# Tuning a minibinder against an actinomycete polyketide cyclase

The target is a polyketide cyclase from Actinomycetes, and the sequence used here may be just one domain of it. Its binding site is a largely hydrophobic stretch of β-strands, with several arginines and further contributions from loops and a helix.

Target sequence: MSADRELYAEGVVAAPTERVWALLTDFSRMPEWSPELVRMIPLKRGGLRVGQWYLGINRRRAAIWPTRNVVALLEPGRLVAWDTTSSGARWIWELAPVAEGTRVVHRRPVPRRLTRMSRLFAPVALGGSAEHADELEAGMVQTLDRLREAVEA

Starting minibinder, 79 residues: SKKEEDARTREELLENIIKLFETIFALFDQGKTRKEILDAAAPIIEEIRQLAPKLGYHPEVTIAFGKTMFFFLVEVKPN

Folding the sequences together gives this model.
């Protein structure tokens, strides 16, 4: 039985929303806080917009693989989401101003279906077990914590 | 030292893998043919094949076009 579930992390960053947004959307720095990401390379001109896509270079242990990440939703200063086409995953970041700074929510809903390639690369794409889902979610928490540290420095 | 040489080799291997993916995806986005892309990739793939065994890997290069383009290295099990 698949243990796939919605993955979720949240926290409050002690900074204005515009500052959090600026670092979050500086994708060239994404590897500083995303543990499996090596590079995030824009492949179209015009910067961040719906339909822009980024080549992600990912590493886990001895496996290195590319991902195509297409921006699906964008509300500047509030929400950005992209779809990783090989896995069918949507990665969502939401920001909201709160009294203490900015509430940041990062989540990955259950993908609608797994691609054929995802099943071949299950250890690097999606969990076929509860341990893999927990590991991915722990990485999301770590990513959020590292982003907080970078913003609050 | 052996640790320093391995670290240098590991970095060189990673940079070649990044270069490979950048080359393939950039040319694909430009509308280049499969043959043009594979021709550009060939010397980079050869460099990866020379570097990976120095670290105990047996590299596996898989190139798929379109929405399913993939590549990864297969680590050799501990000896």
């Amino acid at each position: 039985m698949s243990a796939d579930r919605e993955l979720y992390a949240e926290g409050v960053v002690a900074a204005p929303t515009e500052r959090v947004w600026a670092l979050l959307t500086d994708f060239s720095r994404m590897p500083e806080w995303s543990p499996e990401l090596v590079r995030m390379i824009p492949l179209k001109r015009g910067g961040l917009r719906v339909g822009q896509w980024y080549l992600g270079i990912n590493r886990r242990r001895a496996a290195i693989w590319p991902t195509r990440n297409v921006v699906a939703l964008l509300e500047p200063g509030r929400l950005v989401a992209w779809d990783t086409t090989s896995s069918g995953a949507r990665w969502i970041w939401e920001l909201a101003p709160v009294a203490e700074g900015t509430r940041v929510v990062h989540r990955r809903p259950v993908p609608r279906r797994l691609t054929r390639m995802s099943r071949l690369f299950a250890p690097v794409a999606l969990g076929g077990s509860a341990e893999h889902a927990d590991e991915l979610e722990a990485g999301m928490v770590q990513t959020l914590d590292r982003l907080r540290e970078a913003v609050e420095a | 030292s052996k640790k320093e040489e391995d670290a240098r080799t590991r970095e060189e291997l990673l940079e070649n893998i990044i270069k490979l993916f950048e080359t393939i995806f950039a040319l694909f986005d430009q509308g280049k043919t499969r043959k043009e892309i594979l021709d550009a990739a060939a010397p980079i793939i050869e460099e990866i094949r020379q570097l990976a065994p120095k670290l105990g890997y047996h590299p596996e290069v898989t190139i798929a076009f379109g929405k399913t383009m993939f590549f990864f290295l297969v680590e050799v099990k501990p000896n």

All structures and effects on binding described here come from computation rather than measurement.

In the starting design, the binder's first helix lays L14, I17, I18, F21, E22 and F25 against the target's strands, while F70 and F72 of its second strand meet the area around target F121. Each candidate adds one or more swaps to the best design so far and is compared with it. Swaps always refer to binder residues.

## The first helix and the second strand

Combining I18->D in the helix with E75->L in the second strand is expected to reduce affinity. Binder I18 rests against target R39 and I57, whereas E75 only grazes target A62. The model cannot place this candidate reliably. A charged carboxylate may be a poor replacement for hydrocarbon beside target I57, but the effects of the two swaps cannot be separated.

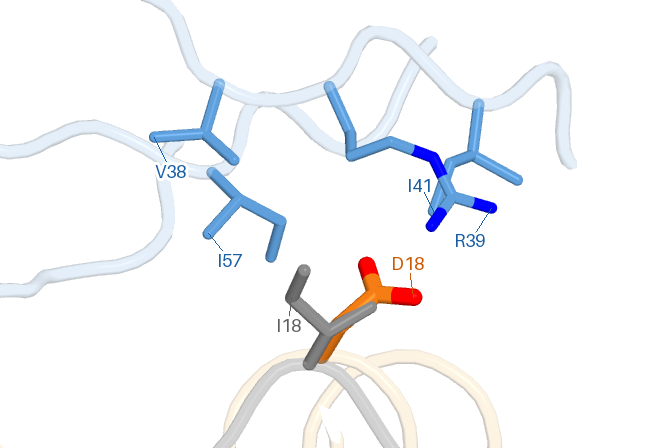
I18->D is laid onto the earlier design's pose, with the old side chain in gray, the new one in orange and target V38, R39, I41 and I57 in blue. Dashes in these pictures mark polar contacts in a single prediction; the description keeps to bonds found in a majority of the models.

With F71->Y, in the second strand, the binder is predicted to bind more weakly. The phenylalanine makes only glancing contact with target I64, W65 and P66, and the tyrosine's position is uncertain. Its added hydroxyl needs both room and a hydrogen-bond partner, and it may lack either here.

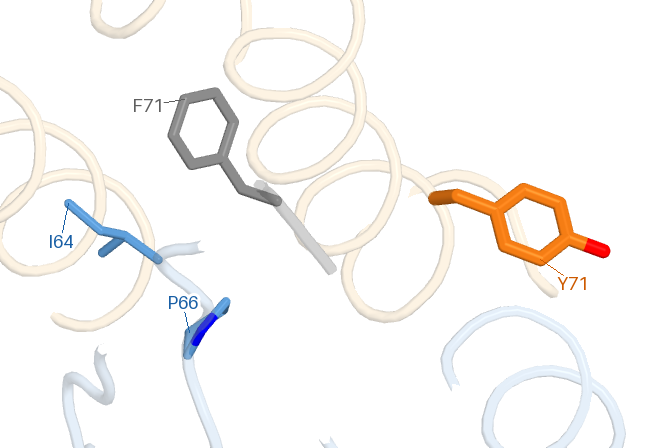
F71->Y is superimposed on the earlier pose, near target I64 and P66.

The triple swap I17->L, F25->W and E75->L is expected to lower affinity, so the starting design stays. In that design, binder I17 touches target I64, binder F25 lies against target W53, L55 and P66, and E75 is marginal. The candidate has no dependable pose. A reshaped side chain at 17 or a larger ring at 25 could disturb the helix's fit, and the swap at 75 may contribute too.

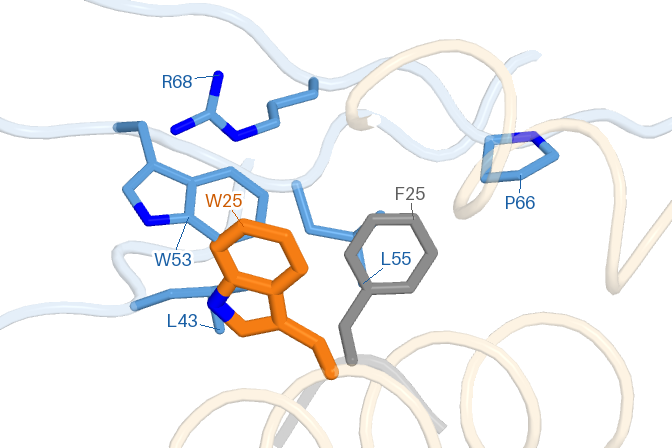
F25->W is overlaid on the earlier pose among target L43, W53, L55, P66 and R68.

F71->H is predicted to make the binder bind more tightly. The pose shifts, and where phenylalanine skimmed target I64, W65 and P66, histidine settles against target S86, M117 and F121. Elsewhere, binder D29 gains a salt bridge to target R68, binder F72 meets target P66, and the backbone of binder V74 hydrogen-bonds to that of target I64. The smaller ring may let the strand seat differently, a reminder that one swap can alter distant contacts. H71 is carried forward.

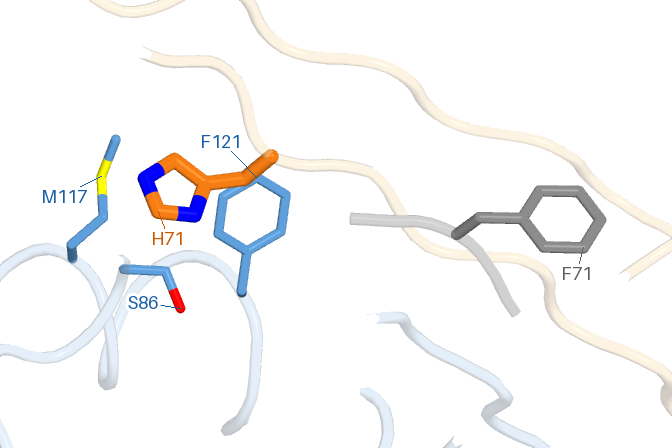
F71->H is shown with target S86, M117 and F121, with the old binder laid onto the new pose.

## The hydrophobic face and its neighboring strands

Together, the helix swaps F21->I and F28->D are expected to reduce affinity sharply. Binder F21 spans target L55, I57, W65 and P66, while F28 has no lasting contact with the target. No reliable complex emerges. Isoleucine probably cannot cover the surface that the ring does, although aspartate at 28 could also unsettle the binder's own fold.

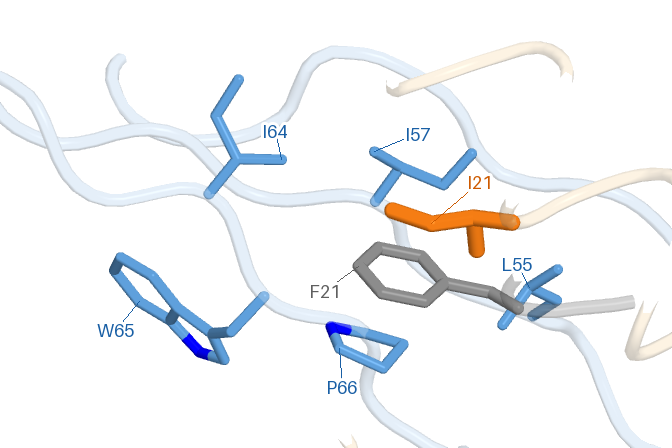
F21->I is shown facing target L55, I57, I64, W65 and P66.

A candidate with A64->N alone, in the first strand, is predicted to bind far more weakly. The binder's alanine sits against target F121, and the asparagine version cannot be positioned with confidence. The swap puts a polar amide where a methyl group met an aromatic ring, but that contact alone does not explain so large a loss.

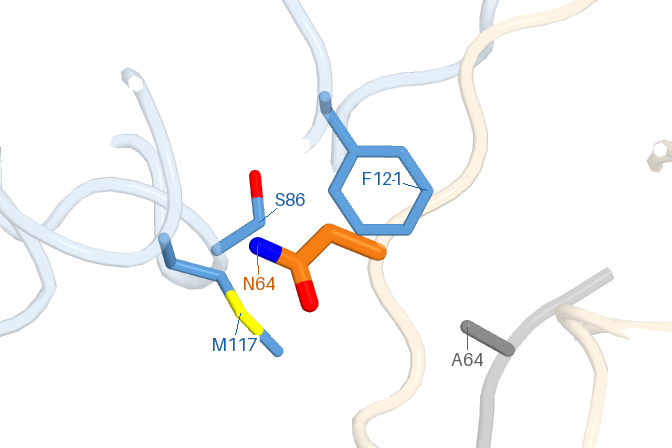
A64->N is laid onto the earlier pose beside target S86, M117 and F121.

For I18->L, the expected result is a large reduction in affinity. In the current pose, binder I18 nestles against target I41 and I57, while the leucine's contacts are unresolved. Leucine is the same size and similarly hydrophobic, but branches one carbon farther from the backbone. This position therefore seems to depend on shape as well as oiliness.

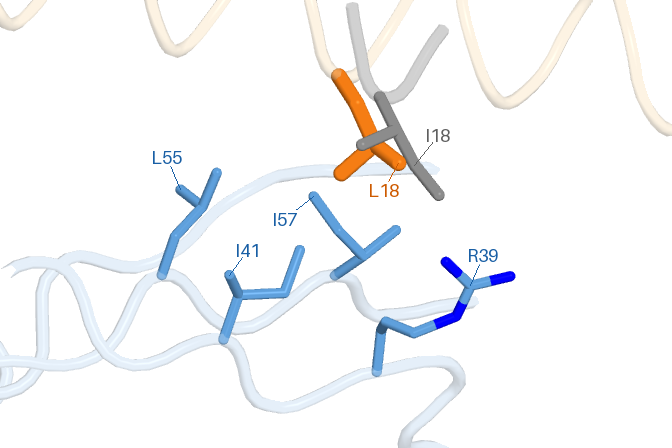
I18->L appears with target R39, I41, L55 and I57.

The candidate carrying I18->W, F21->M and M69->Y is predicted to bind much more weakly. Beforehand, binder I18 and F21 together cover target I41, L55, I57, W65 and P66, and binder M69, in a loop, leans on target T85 and S86. Afterward, the model finds no trustworthy arrangement. Moving aromatic bulk from 21 to 18 may spoil the fit, but no single swap can be blamed.

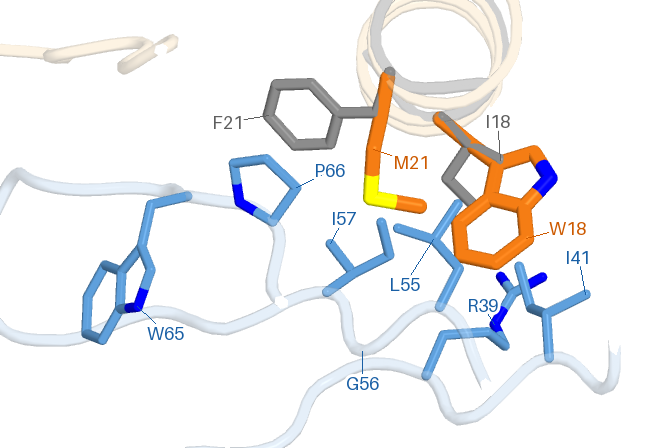
F21->M and I18->W are overlaid on the earlier pose with target R39, I41, L55, G56, I57, W65 and P66.

In the second strand, V74->F is expected to reduce affinity greatly. Binder V74 pairs with target I64 through a backbone hydrogen bond, and the candidate's pose is too uncertain to show whether that survives. Side chains can matter even for backbone contacts: β-branched valine favors an extended strand, and a bulky ring might obstruct the pairing.

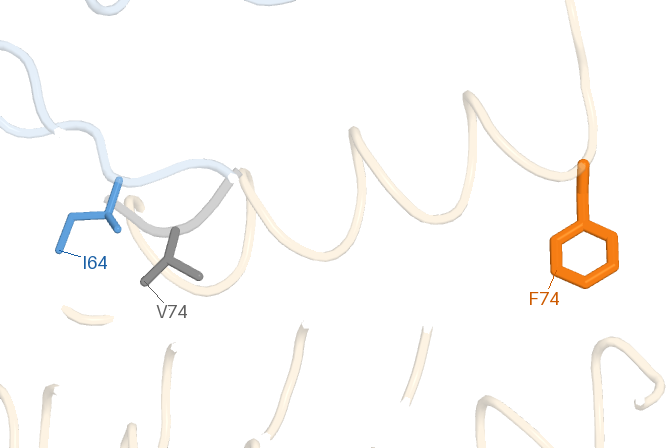
V74->F is superimposed on the earlier pose next to target I64.

Weaker binding is predicted for the helix swap L14->Q. The leucine makes a hydrophobic contact with target V38, and the glutamine candidate has no well-defined placement. An amide probably gains too little beside valine to repay the cost of shedding water. The best design so far still differs from the start only by H71.

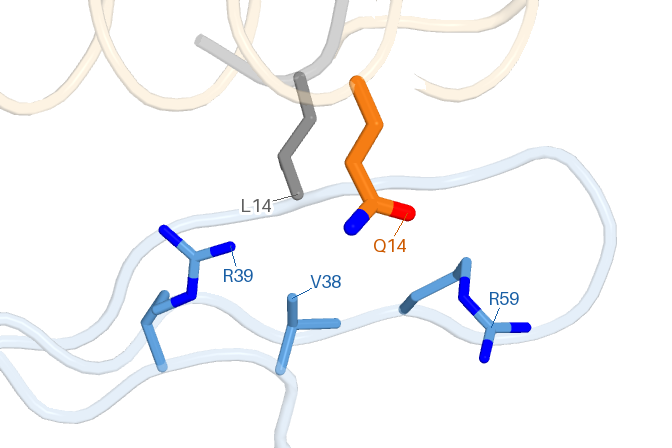
L14->Q is shown near target V38, R39 and R59.

## Around target L55, I64 and P66

Made together, E22->L, A64->N and F72->I are expected to enhance affinity greatly. Binder E22 only brushed target I41 and L55, whereas leucine sits firmly against L55. Binder N64 keeps the contact with target F121, and I72 keeps the one with target P66. Elsewhere, binder L14 reaches target R39 and binder V76 reaches target I64, while binder E15 loses its salt bridge to target R39 and binder F25 leaves target W53.

Replacing a charge with hydrocarbon beside target L55 is a plausible source of the gain, though no candidate isolates it. A64->N was strongly unfavorable alone, so either its effect depends on context or its companions outweigh it. All three swaps are carried forward.

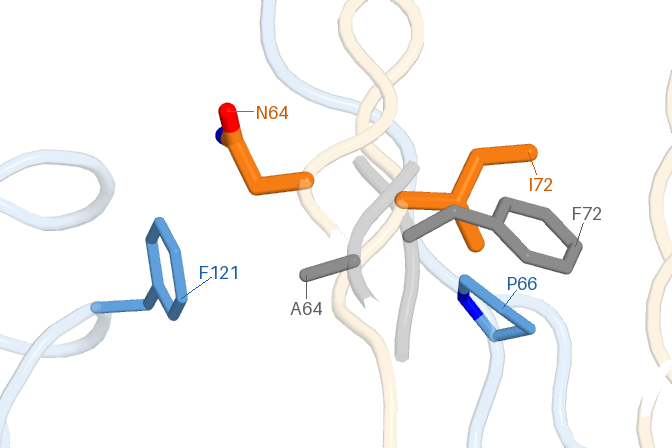
F72->I and A64->N are drawn with target P66 and F121.

I17->V leaves predicted affinity about the same. Valine, one carbon smaller, only just reaches target I64, against which isoleucine sat snugly, and binder V76 loses its contact with the same residue. Close side-chain packing there appears to be partly dispensable. The design keeps I17.

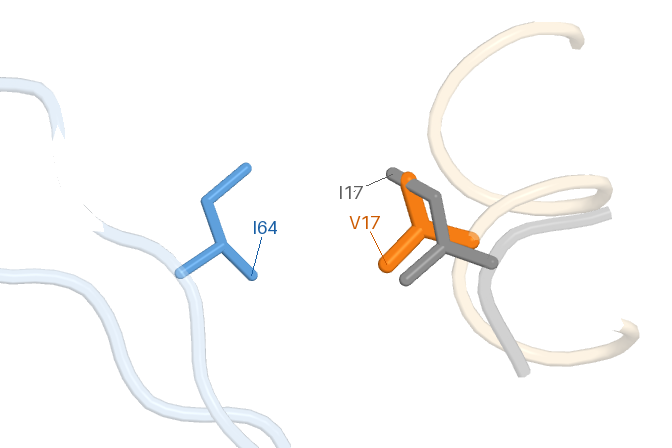
I17->V is shown beside target I64.

With F21->Y, the binder is predicted to bind far more weakly. The phenylalanine lies among target I57, I64, W65 and P66, and no convincing pose is found for tyrosine. Burying a hydroxyl among these nonpolar side chains is probably costly. Together with the candidates containing isoleucine or methionine at 21, this suggests a preference for a plain aromatic ring.

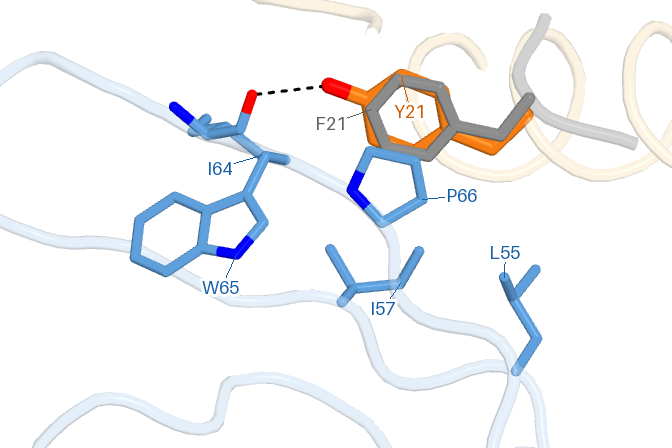
F21->Y appears amid target L55, I57, I64, W65 and P66.

## The patch at target M117 and F121

Pairing N64->Y with F70->V is expected to enhance affinity. Binder N64 touched only target F121, while tyrosine extends to target M117 as well. In this pose neither phenylalanine nor valine at binder position 70 engages the target consistently, and binder V76 loses its packing against target I64. The broad ring plausibly suits the methionine and phenylalanine it meets, although an indirect effect of V70 cannot be excluded. Both swaps join the best design so far.

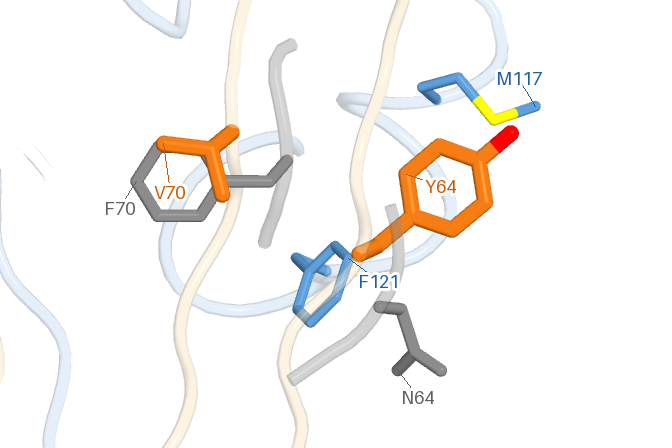
N64->Y and F70->V are shown with target M117 and F121.

Little change in affinity is predicted for H71->Q with L73->V. Glutamine lies against target M117 and F121, as histidine does. The shorter valine at 73 retains target F121 but gives up target A63, and binder M69 parts from target S86. The contacts that remain may matter more than those lost. Neither swap is kept.

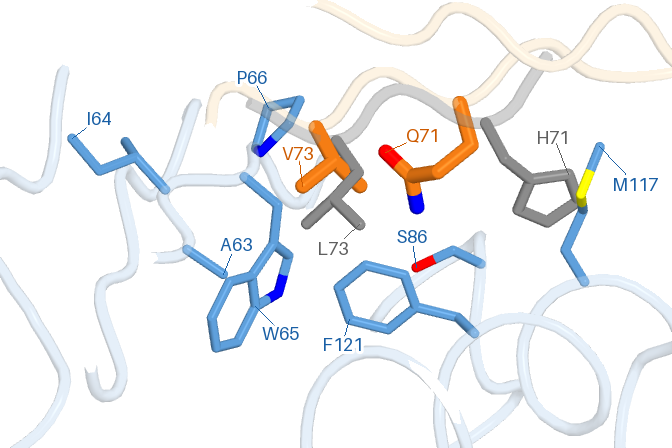
L73->V and H71->Q are drawn among target A63, I64, W65, P66, S86, M117 and F121.

A candidate with T62->Y and H71->I is predicted to bind about as tightly as the best design so far. Binder position 62, in the first strand, forms no persistent target contact with either side chain, and isoleucine at 71 still meets target M117 and F121. Histidine's particular chemistry thus seems unnecessary at this stage. What it shares with glutamine and isoleucine is a smaller size than phenylalanine or tyrosine. The design retains T62 and H71.

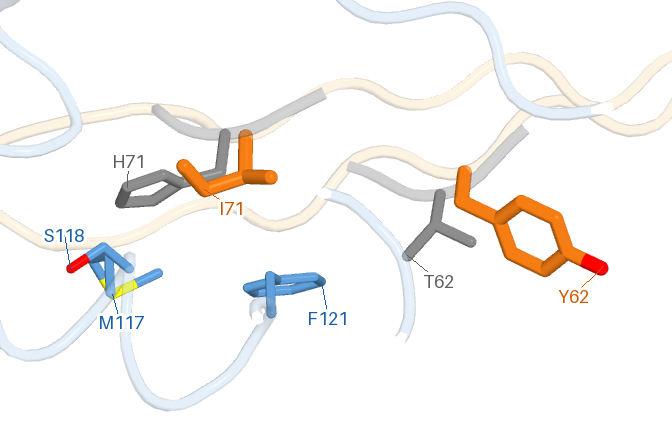
H71->I and T62->Y appear with target M117, S118 and F121.

## The whole interface

The best design overall is the one produced by N64->Y with F70->V. Relative to the start it carries E22->L, A64->Y, F70->V, F71->H and F72->I. It is predicted to bind far more tightly, and its interface is modelled with confidence.

Final sequence: SKKEEDARTREELLENIIKLFLTIFALFDQGKTRKEILDAAAPIIEEIRQLAPKLGYHPEVTIYFGKTMVHILVEVKPN

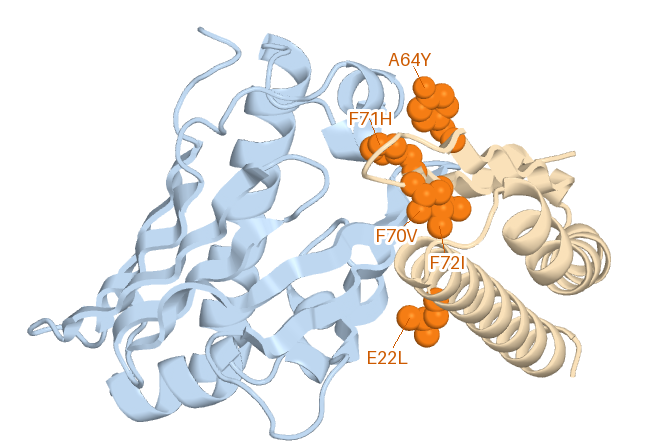
The whole final complex is shown with the target in pale blue, the binder in pale orange and the side chains that differ from the start as orange spheres.

The predictions favor a binder helix with a closely fitted hydrophobic face. Its clearest preferences are phenylalanine at 21, over target I57, I64, W65 and P66, and isoleucine at 18, against target I41 and I57. Binder L14, L22 and F25 extend that face, and position 17 accepts isoleucine or valine. Charges sit at its ends, where binder E11 and D29 form salt bridges with target R39 and R68, respectively.

Along the binder's strands, the favored design joins the backbones of V74 and V76 to target I64 and A62, and sets I72 against target P66. Binder Y64, L73 and a medium-sized side chain at 71 cover the patch at target M117 and F121.

The predictions argue against a polar side chain at binder position 14, a charged or reshaped one at 18, an added hydroxyl or loss of the ring at 21, and large aromatics at 71 or 74. Even seemingly conservative swaps deserve caution at 18 and 21, where they are expected to cost a great deal of affinity.